# Nanobody Mutations against a YlxR Domain-Containing Protein

The target is a YlxR domain-containing protein.

Target sequence: MNTIKKTPQRTCVICRTVGSKRGLLRVVRTPEGHVQVDPSGRLSGRGAYLCREGRCLNMALKDNKIEHILKVKISPEDRESLKTAIGEYIKEQAVV

Starting binder, a nanobody: QVQLVESGGGLVQAGGSLKVSCAASGRTLSNYTVAWFRQAPGKEREFVSGIDYKGRTSYADSVKGRFTISRDNTKNTVSLQMDSLKPEDTAVYYCAAIPGNPSPLSREEYYAYWGQGTQVTVSS

Modelled complex:
Amino acid sequence: MNTIKKTPQRTCVICRTVGSKRGLLRVVRTPEGHVQVDPSGRLSGRGAYLCREGRCLNMALKDNKIEHILKVKISPEDRESLKTAIGEYIKEQAVV
Amino acid sequence: QVQLVESGGGLVQAGGSLKVSCAASGRTLSNYTVAWFRQAPGKEREFVSGIDYKGRTSYADSVKGRFTISRDNTKNTVSLQMDSLKPEDTAVYYCAAIPGNPSPLSREEYYAYWGQGTQVTVSS
């Protein structure tokens, strides 16, 4: 059902489900070459969107898909930081 | 949702000391990077100090050696001990937080959660 209001749509790079920009988590490659979460969706850099569902988030950490999409090798430190941040976002989704 | 509340601001004489604290509710800060920013009247907000979730600290050059950031995960707080205060340190001090480790941690646009600020005034 189409609505009059415009809502930006993005596609999860893991499962290809379409969702609203607010309903997906953006991961960005910053101009400095670091990979980190982008809660506002406003940071400069190449981005990829993920469902906030734990399955897709865990798959993004295990696979090389994020590295391919962002065209970057994720450092061990950035990978640990991403895992930590993603864990906190999964906990937010568990709110009843 | 993490809610942040700063406390400990006030009026202090130049050369004195003051401790500001950032308390969190809703979530523990143990997996968050926390940073202090400040904004003086007529100036842009600037980075002061940050502490990542691993306990590593960073300081703006203007405060190195005078300010000490620390984290207490038991109290769910991050504190900034400010010694040898100068009139130039007068500002509203804001704490900000984000899960994980933004890099560099000094960029204010990386932070998702912000407190309302606490006023620190240093008189000569």
């Amino acid at each position: 059902m189409n609505t009059i209001k415009k809502t930006p749509q993005r596609t999860c790079v893991i499962c290809r489900t379409v969702g609203s920009k607010r309903g997906l988590l953006r991961v960005v490659r910053t101009p400095e070459g670091h990979v980190q979460v982008d809660p506002s969706g406003r940071l400069s850099g190449r981005g990829a969107y993920l469902c906030r569902e734990g399955r897709c988030l865990n798959m993004a950490l295990k696979d090389n898909k994020i590295e391919h999409i962002l065209k970057v090798k994720i450092s061990p430190e950035d990978r640990e930081s991403l895992k930590t941040a993603i864990g906190e976002y999964i906990k937010e989704q568990a709110v009843v | 949702q993490v809610q942040l509340v700063e406390s400990g601001g006030g009026l202090v004489q130049a050369g004195g000391s003051l401790k500001v604290s950032c308390a969190a509710s809703g979530r523990t800060l143990s997996n968050y990077t926390v940073a202090w920013f400040r904004q003086a009247p007529g100036k842009e907000r600037e980075f002061v100090s940050g502490i990542d979730y691993k306990g590593r600290t960073s300081y703006a050059d203007s405060v190195k050696g005078r300010f000490t950031i620390s984290r207490d995960n038991t109290k769910n707080t991050v504190s900034l001990q400010m010694d040898s205060l100068k009139p130039e340190d007068t500002a509203v001090y804001y704490c900000a937080a984000i899960p994980g480790n933004p890099s560099p941690l000094s960029r204010e646009e990386y932070y998702a959660y912000w407190g309302q600020g606490t006023q620190v005034t240093v008189s000569s």

The structures and the binding effects described here are all computed, not measured, and any of them could be wrong.

## Step 1: Asn31Glu

Problem: The current lead is the starting binder. Its Asn31, in the first binding loop (CDR1), packs against Thr84 and Glu88 on a target helix and hydrogen-bonds to Glu88. What happens when a mutation makes it glutamate?

Solution: Asn31Glu is predicted to diminish binding, so the current lead keeps Asn31. Glu31 still packs against Thr84 and Glu88, but the hydrogen bond is gone. The likely reason is charge: two negative side chains now sit close together.

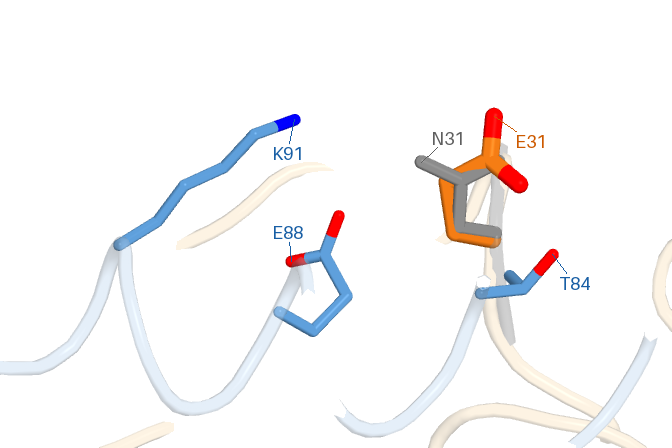
Asn31Glu near target residues Thr84, Glu88 and Lys91, with the old side chain in gray, the new one in orange and the target's residues in blue. Dashes in these pictures mark polar contacts in a single prediction; the description keeps to bonds found in a majority of the models.

## Step 2: Gly100Arg

Problem: Gly100 lies in the binder's third loop (CDR3) and makes only faint contact with the target's Ser81, Thr84 and Ala85. Can this position take a long, positively charged arginine?

Solution: A large loss is predicted: Gly100Arg strongly diminishes binding in the model, and the current lead is unchanged. No reliable placement of the variant on the target emerges, so there are no new contacts to read. Perhaps the loop needs a residue with no side chain here.

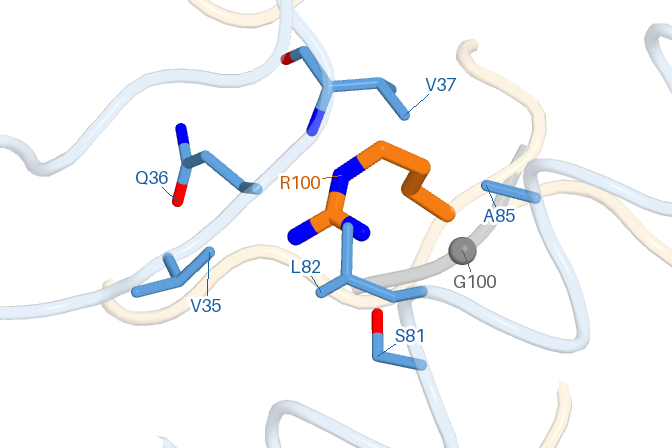
Gly100Arg, with the variant laid onto the earlier design's pose, near target residues Val35, Gln36, Val37, Ser81, Leu82 and Ala85.

## Step 3: Gly100Val

Problem: The same glycine, with the same faint contacts to Ser81, Thr84 and Ala85, now becomes valine, which is uncharged and much smaller than arginine. Does binding hold?

Solution: Binding is again predicted to fall sharply, and Gly100 stays in the current lead. The model cannot settle on a trustworthy position for this variant either. Since valine carries no charge, charge alone cannot account for both results; the presence of a side chain might.

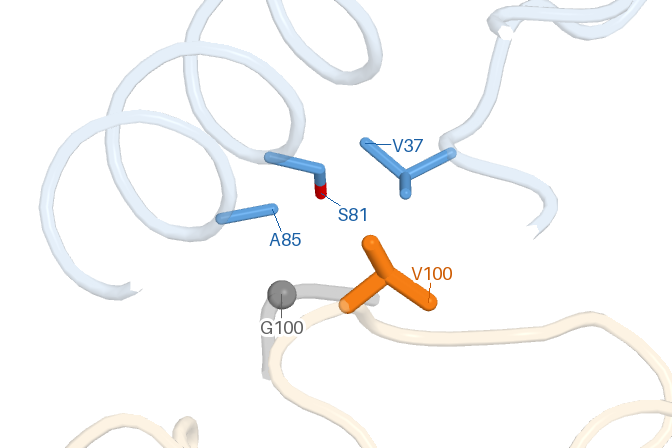
Gly100Val near target residues Val37, Ser81 and Ala85.

## Step 4: Pro99Glu

Problem: Next to that glycine, CDR3 residue Pro99 packs against Ala85, Glu88 and Tyr89 on the target's helix. What follows if it becomes glutamate?

Solution: Pro99Glu is predicted to diminish binding by a wide margin, and the current lead keeps its proline. The predicted complex is too uncertain to show what Glu99 would touch. Losing proline's rigid, nonpolar ring is a possible cause, and a negative charge near Glu88 may add to it.

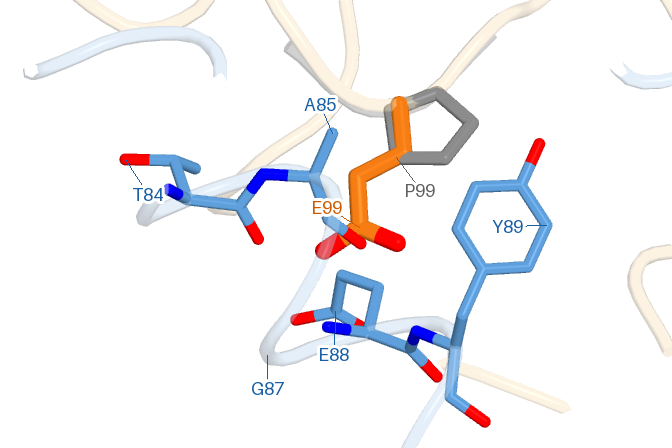
Pro99Glu, with the variant laid onto the earlier design's pose, near target residues Thr84, Ala85, Gly87, Glu88 and Tyr89.

## Step 5: Gly100Ser

Problem: Back at Gly100, which only grazes Ser81, Thr84 and Ala85, the replacement is now serine, a small and polar residue. Is a side chain this modest tolerated?

Solution: The prediction is another severe drop in binding, so Gly100 remains. Once more the model offers no dependable arrangement of the complex. Arginine, valine and serine differ in size, charge and polarity, yet all fare badly here, which suggests that glycine's lack of a side chain is what matters.

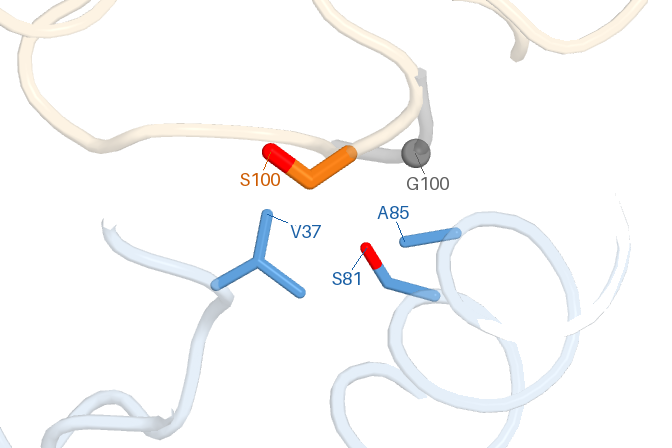
Gly100Ser near target residues Val37, Ser81 and Ala85.

## Step 6: Pro99Val

Problem: Pro99, packed against the target's Ala85, Glu88 and Tyr89, is now changed to valine. This mutation keeps the position nonpolar but removes the proline ring. Is that enough to keep binding?

Solution: It is not, according to the model: Pro99Val is predicted to diminish binding strongly, and the current lead stands. The variant's pose is too doubtful to yield contacts. Because uncharged valine does as badly as glutamate, the rigid ring of proline is the likelier requirement.

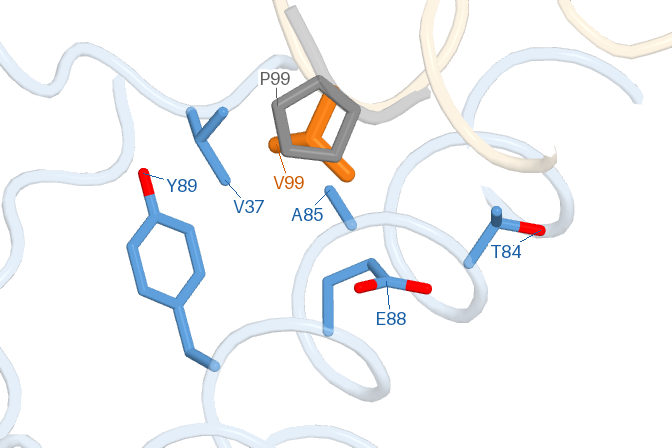
Pro99Val near target residues Val37, Thr84, Ala85, Glu88 and Tyr89.

## Step 7: Ser30Ile and Tyr32Phe

Problem: Two CDR1 mutations arrive together. Ser30 has no lasting contact with the target, while Tyr32 packs against Glu88. Isoleucine replaces the first, and phenylalanine, which lacks tyrosine's hydroxyl, replaces the second. Which way does binding move?

Solution: Hardly at all; predicted binding is about the same, and neither mutation is adopted. Ile30 still finds no lasting partner, and Phe32 packs against Glu88 as tyrosine did. Nearby, Arg27 loses its packing on Lys91. The unchanged contacts at both mutated positions fit the flat result.

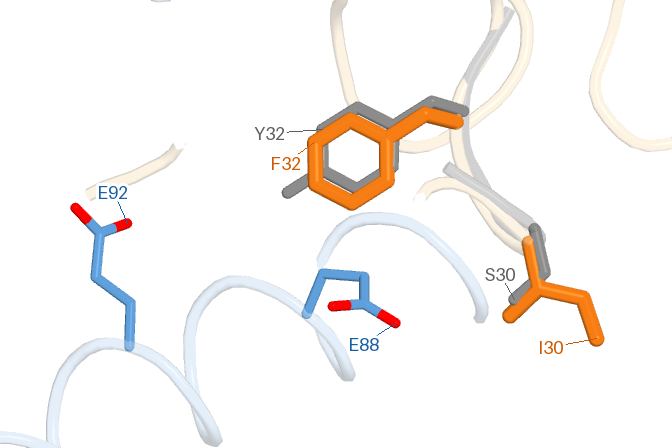
Tyr32Phe and Ser30Ile near target residues Glu88 and Glu92.

## Step 8: Ser103Lys

Problem: Ser103, in CDR3, packs against His34 on a target strand and hydrogen-bonds to it, while its backbone hydrogen-bonds to Gln36. What does a lysine do in its place?

Solution: Ser103Lys is predicted to boost binding, and it is carried forward into a new current lead. Lys103 gives up the hydrogen bond to His34 but still packs there, and its backbone keeps the bond to Gln36. It also packs on Glu77 and forms salt bridges with Glu77 and Asp78. Those opposite charges probably explain the gain.

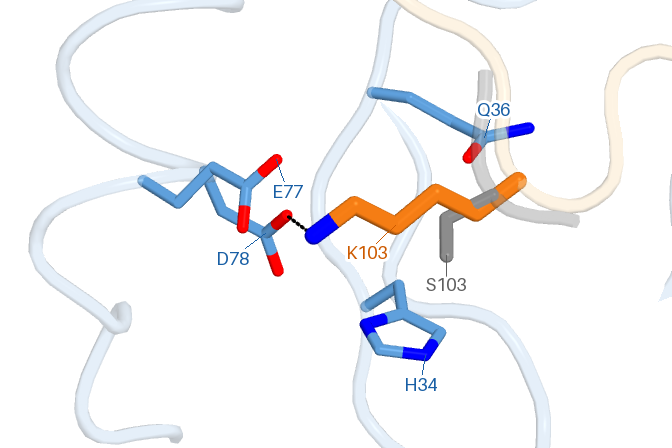
Ser103Lys near target residues His34, Gln36, Glu77 and Asp78.

## Step 9: Arg27Asp

Problem: In the current lead, Arg27 of CDR1 hydrogen-bonds to the backbone of Lys91 and packs against Lys91 and Glu92. What if this positive residue becomes a negative aspartate?

Solution: The model expects Arg27Asp to diminish binding, and Arg27 is kept. Asp27 does form a salt bridge with Lys91, but it also sits close to Glu88, which has the same charge. Pro99 loses its packing on Tyr89 as well. Repulsion from Glu88 likely outweighs the new attraction.

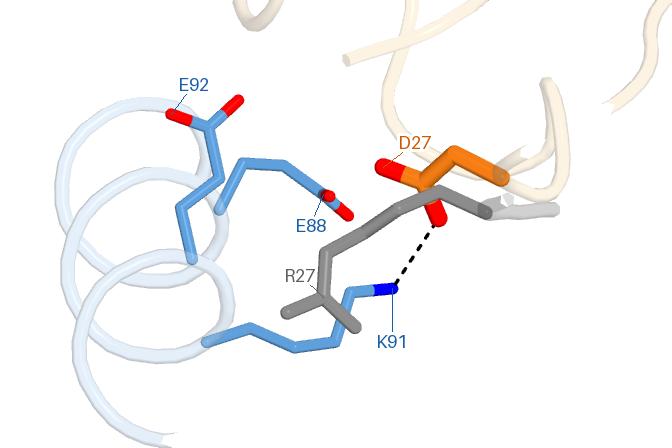
Arg27Asp near target residues Glu88, Lys91 and Glu92.

## Step 10: Lys54Ile and Glu109Tyr

Problem: This pair spans two loops. Lys54, in the second loop (CDR2), forms a salt bridge with Glu80, and Glu109, in CDR3, packs against Leu43. They become isoleucine and tyrosine. Does the exchange pay off?

Solution: No gain appears; the pair is predicted to diminish binding, and both original residues stay. Ile54 has no lasting contact, and Tyr109 only brushes Ser40 and Leu43. Isoleucine cannot replace lysine's charge opposite Glu80, which may explain part of the loss, but the two effects cannot be separated.

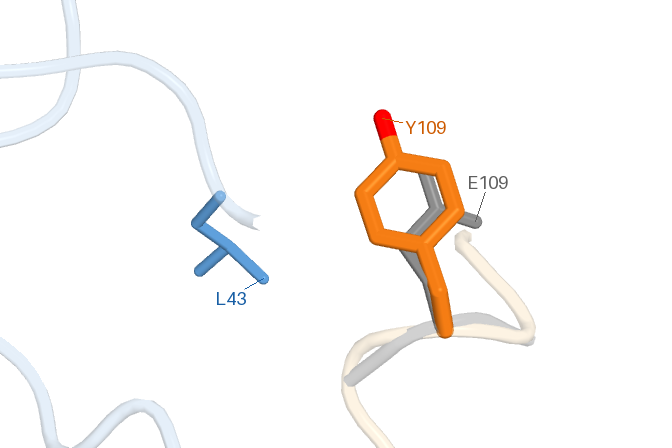
Glu109Tyr near target residue Leu43.

## Step 11: Tyr110Ala

Problem: Tyr110, in CDR3, packs its large ring against the target's Gln36 and Leu43. The mutation to alanine removes nearly all of that side chain. How does binding respond?

Solution: A boost in binding is predicted, and Ala110 joins Lys103 in the current lead. Ala110 still packs on Leu43, though not on Gln36. Around it, Arg107 now packs on Leu43, while Glu109 packs on Arg42 and its backbone hydrogen-bonds to Ser40. Arg27 loses its hydrogen bond to the backbone of Lys91. The smaller side chain probably lets its neighbors come closer to the target.

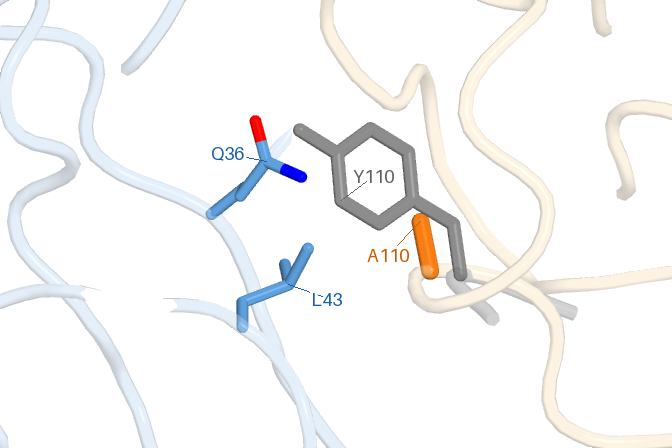
Tyr110Ala near target residues Gln36 and Leu43.

## Step 12: Asn101Leu and Lys103Arg

Problem: Two CDR3 positions change at once. The backbone of Asn101 hydrogen-bonds to Ser81. Lys103 packs on His34, bonds through its backbone to Gln36, and forms salt bridges with Glu77 and Asp78. Do leucine and arginine serve as well?

Solution: The pair is predicted to diminish binding, so neither mutation is kept. Leu101 packs on Gln36 but loses the bond to Ser81. Arg103 touches only His34, by packing and a hydrogen bond, and both salt bridges vanish. Pro102 gains packing on Glu77 and Ser81, while Arg107 loses its salt bridge with Glu32 and its packing on Leu43. The lost charge pairs are a likely factor, though the two mutations cannot be judged separately.

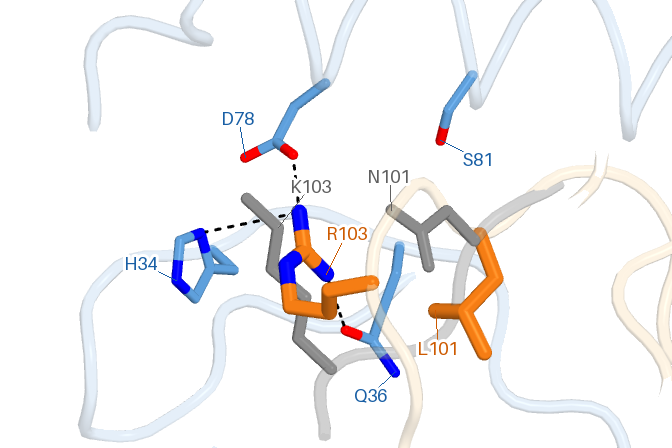
Lys103Arg and Asn101Leu, with the old binder laid onto the new pose, near target residues His34, Gln36, Asp78 and Ser81.

## Step 13: Pro102Met

Problem: Pro102, in CDR3, has only slight contact with the target's Gln36. What does a longer, more flexible methionine do there?

Solution: Pro102Met is predicted to diminish binding greatly, and the current lead keeps Pro102. Met102 makes slight contact with Gln36 and Ser81, and the neighboring Lys103 loses its backbone hydrogen bond to Gln36. These contacts alone hardly explain so large a drop; losing proline's rigidity may contribute.

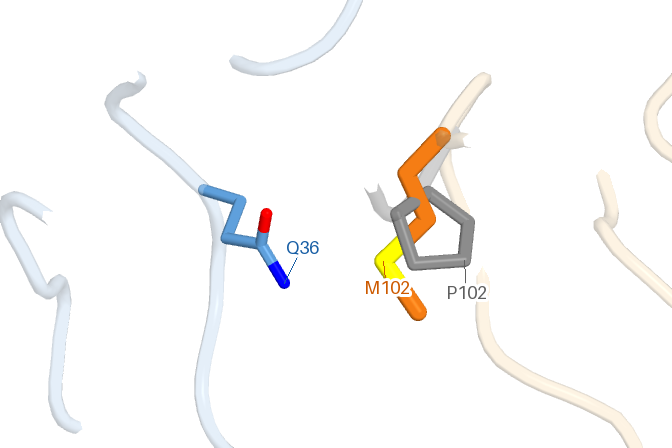
Pro102Met near target residue Gln36.

## Step 14: Asn101Thr and Tyr113Lys

Problem: Asn101 bonds through its backbone to Ser81, and Tyr113, also in CDR3, hydrogen-bonds to Glu92. Threonine and lysine replace them together. Is the pair an improvement?

Solution: Yes, in the model: the pair is predicted to boost binding, and both mutations enter the current lead. Thr101 keeps the backbone bond to Ser81, while Lys113 has no lasting contact, so the bond to Glu92 is lost. The contacts do not explain the gain, nor show which mutation brings it. A positive charge near the target's acidic helix may help from a distance.

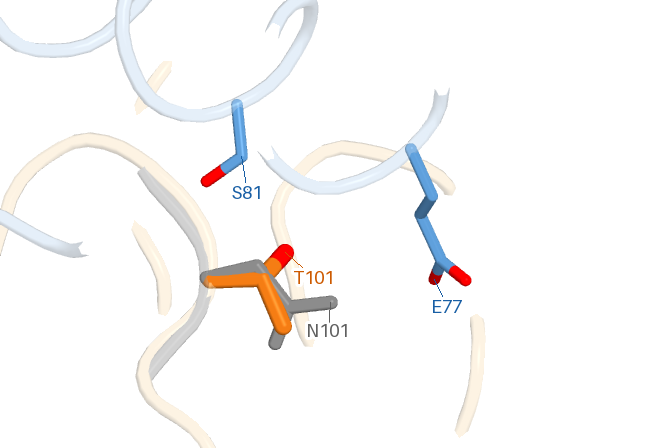
Asn101Thr near target residues Glu77 and Ser81.

## Step 15: Lys103Ala and Ala110Tyr

Problem: Lys103 packs on His34, bonds through its backbone to Gln36, and pairs with Glu77 and Asp78. Ala110 packs on Leu43. What if the first becomes alanine while the second returns to tyrosine?

Solution: Binding is predicted to diminish severely, and the current lead is retained. Ala103 keeps the packing on His34 and the backbone bond to Gln36 but has no salt bridges. Tyr110 packs on Gln36 and Leu43. Arg107 loses its packing on Leu43, and Glu109 exchanges its contacts with Ser40 and Arg42 for packing on Leu43. Lost charge pairing probably contributes, but this pair alone cannot apportion the blame.

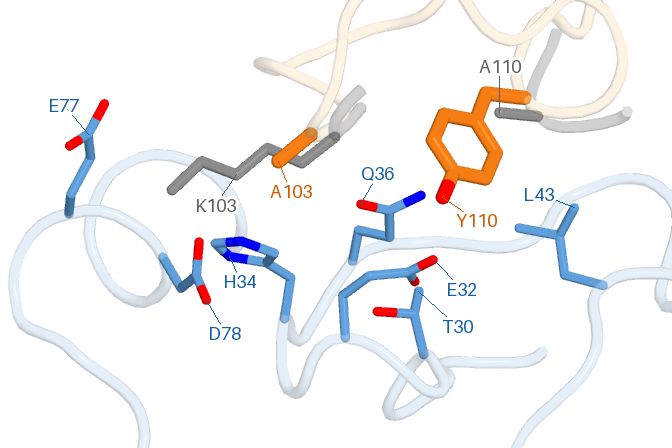
Lys103Ala and Ala110Tyr near target residues Thr30, Glu32, His34, Gln36, Leu43, Glu77 and Asp78.

## Step 16: Ala110Tyr

Problem: Now Ala110, packed on Leu43, becomes tyrosine by itself, while Lys103 stays. How much does this one mutation matter?

Solution: Ala110Tyr is predicted to diminish binding, though less severely than the previous pair, so Ala110 remains. Tyr110 still packs on Leu43, but Arg107 loses its packing there, and Glu109 loses both its backbone bond to Ser40 and its packing on Arg42. The bulky ring probably crowds its neighbors. The milder loss suggests that removing Lys103 also does harm.

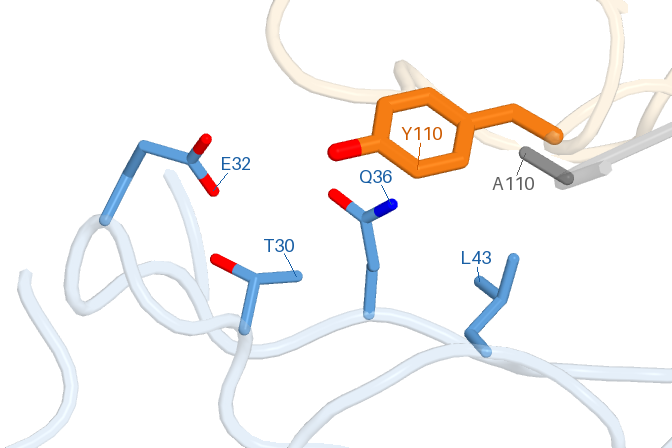
Ala110Tyr near target residues Thr30, Glu32, Gln36 and Leu43.

## Step 17: Tyr32Phe

Problem: Tyr32 in CDR1 packs against Glu88. Phenylalanine is tried again, this time alone and in the newer current lead. Does the hydroxyl matter here?

Solution: Apparently not: predicted binding stays about the same, and Tyr32 is retained. Phe32 packs against Glu88 just as tyrosine does, so the aromatic ring probably provides most of what this position offers.

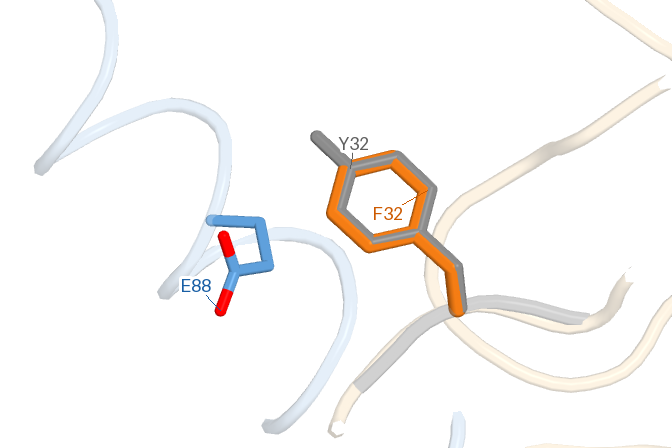
Tyr32Phe near target residue Glu88.

## Step 18: Tyr32His

Problem: The same Tyr32, still packed on Glu88, becomes histidine, whose ring is smaller and more polar. Is there any difference?

Solution: Little or none is predicted, and the current lead does not change. His32 also packs on Glu88. Tyrosine, phenylalanine and histidine are all aromatic, which may be why they appear interchangeable here.

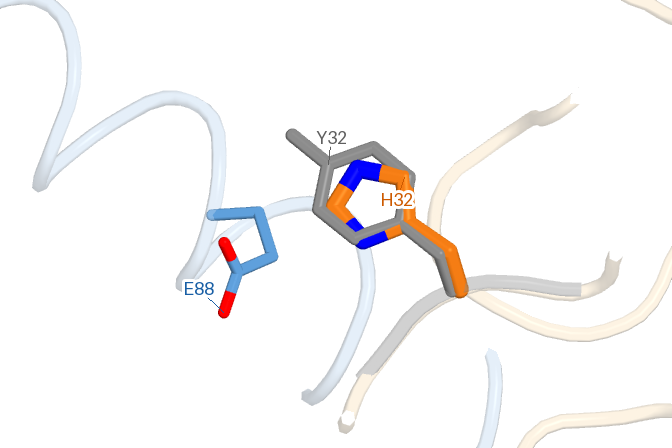
Tyr32His near target residue Glu88.

## The Overall Best Design

The best design is the current lead from Step 14, carrying Asn101Thr, Ser103Lys, Tyr110Ala and Tyr113Lys. It is predicted to bind far better than the starting binder.

Final binder: QVQLVESGGGLVQAGGSLKVSCAASGRTLSNYTVAWFRQAPGKEREFVSGIDYKGRTSYADSVKGRFTISRDNTKNTVSLQMDSLKPEDTAVYYCAAIPGTPKPLSREEAYAKWGQGTQVTVSS

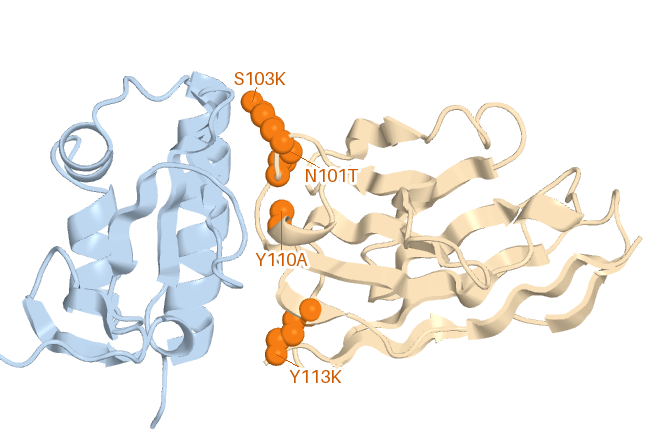
The whole final complex, with the target in pale blue, the binder in pale orange and the side chains that differ from the start as orange spheres.

## What This Target Wants from a Binder

The predictions favor positive side chains facing the target's acidic residues. Lys103, beside Glu77 and Asp78, has the clearest support, and arginine is no proven substitute, having been tried only alongside Asn101Leu. Arg27 suits the neighborhood of Glu88, where aspartate does worse. Lys54 pairs with Glu80, but its value is tested only together with a change at Glu109. Arg56 and Arg107 pair with Glu77 and Glu32; neither is ever mutated, so their importance rests on contacts alone.

At position 31, the small, polar asparagine is favored over glutamate, which adds a negative charge beside Glu88. Position 32 accepts any of the three aromatic residues tried.

In CDR3, the predictions favor keeping Pro99, Gly100 and Pro102, since every replacement tried there costs a great deal. Position 110 favors small alanine over bulky tyrosine near Leu43. Threonine at 101 and lysine at 113 help as a pair, with their separate shares unknown. Above all, the predictions advise against negative charge near Glu88, bulk at position 110 and any side chain at position 100.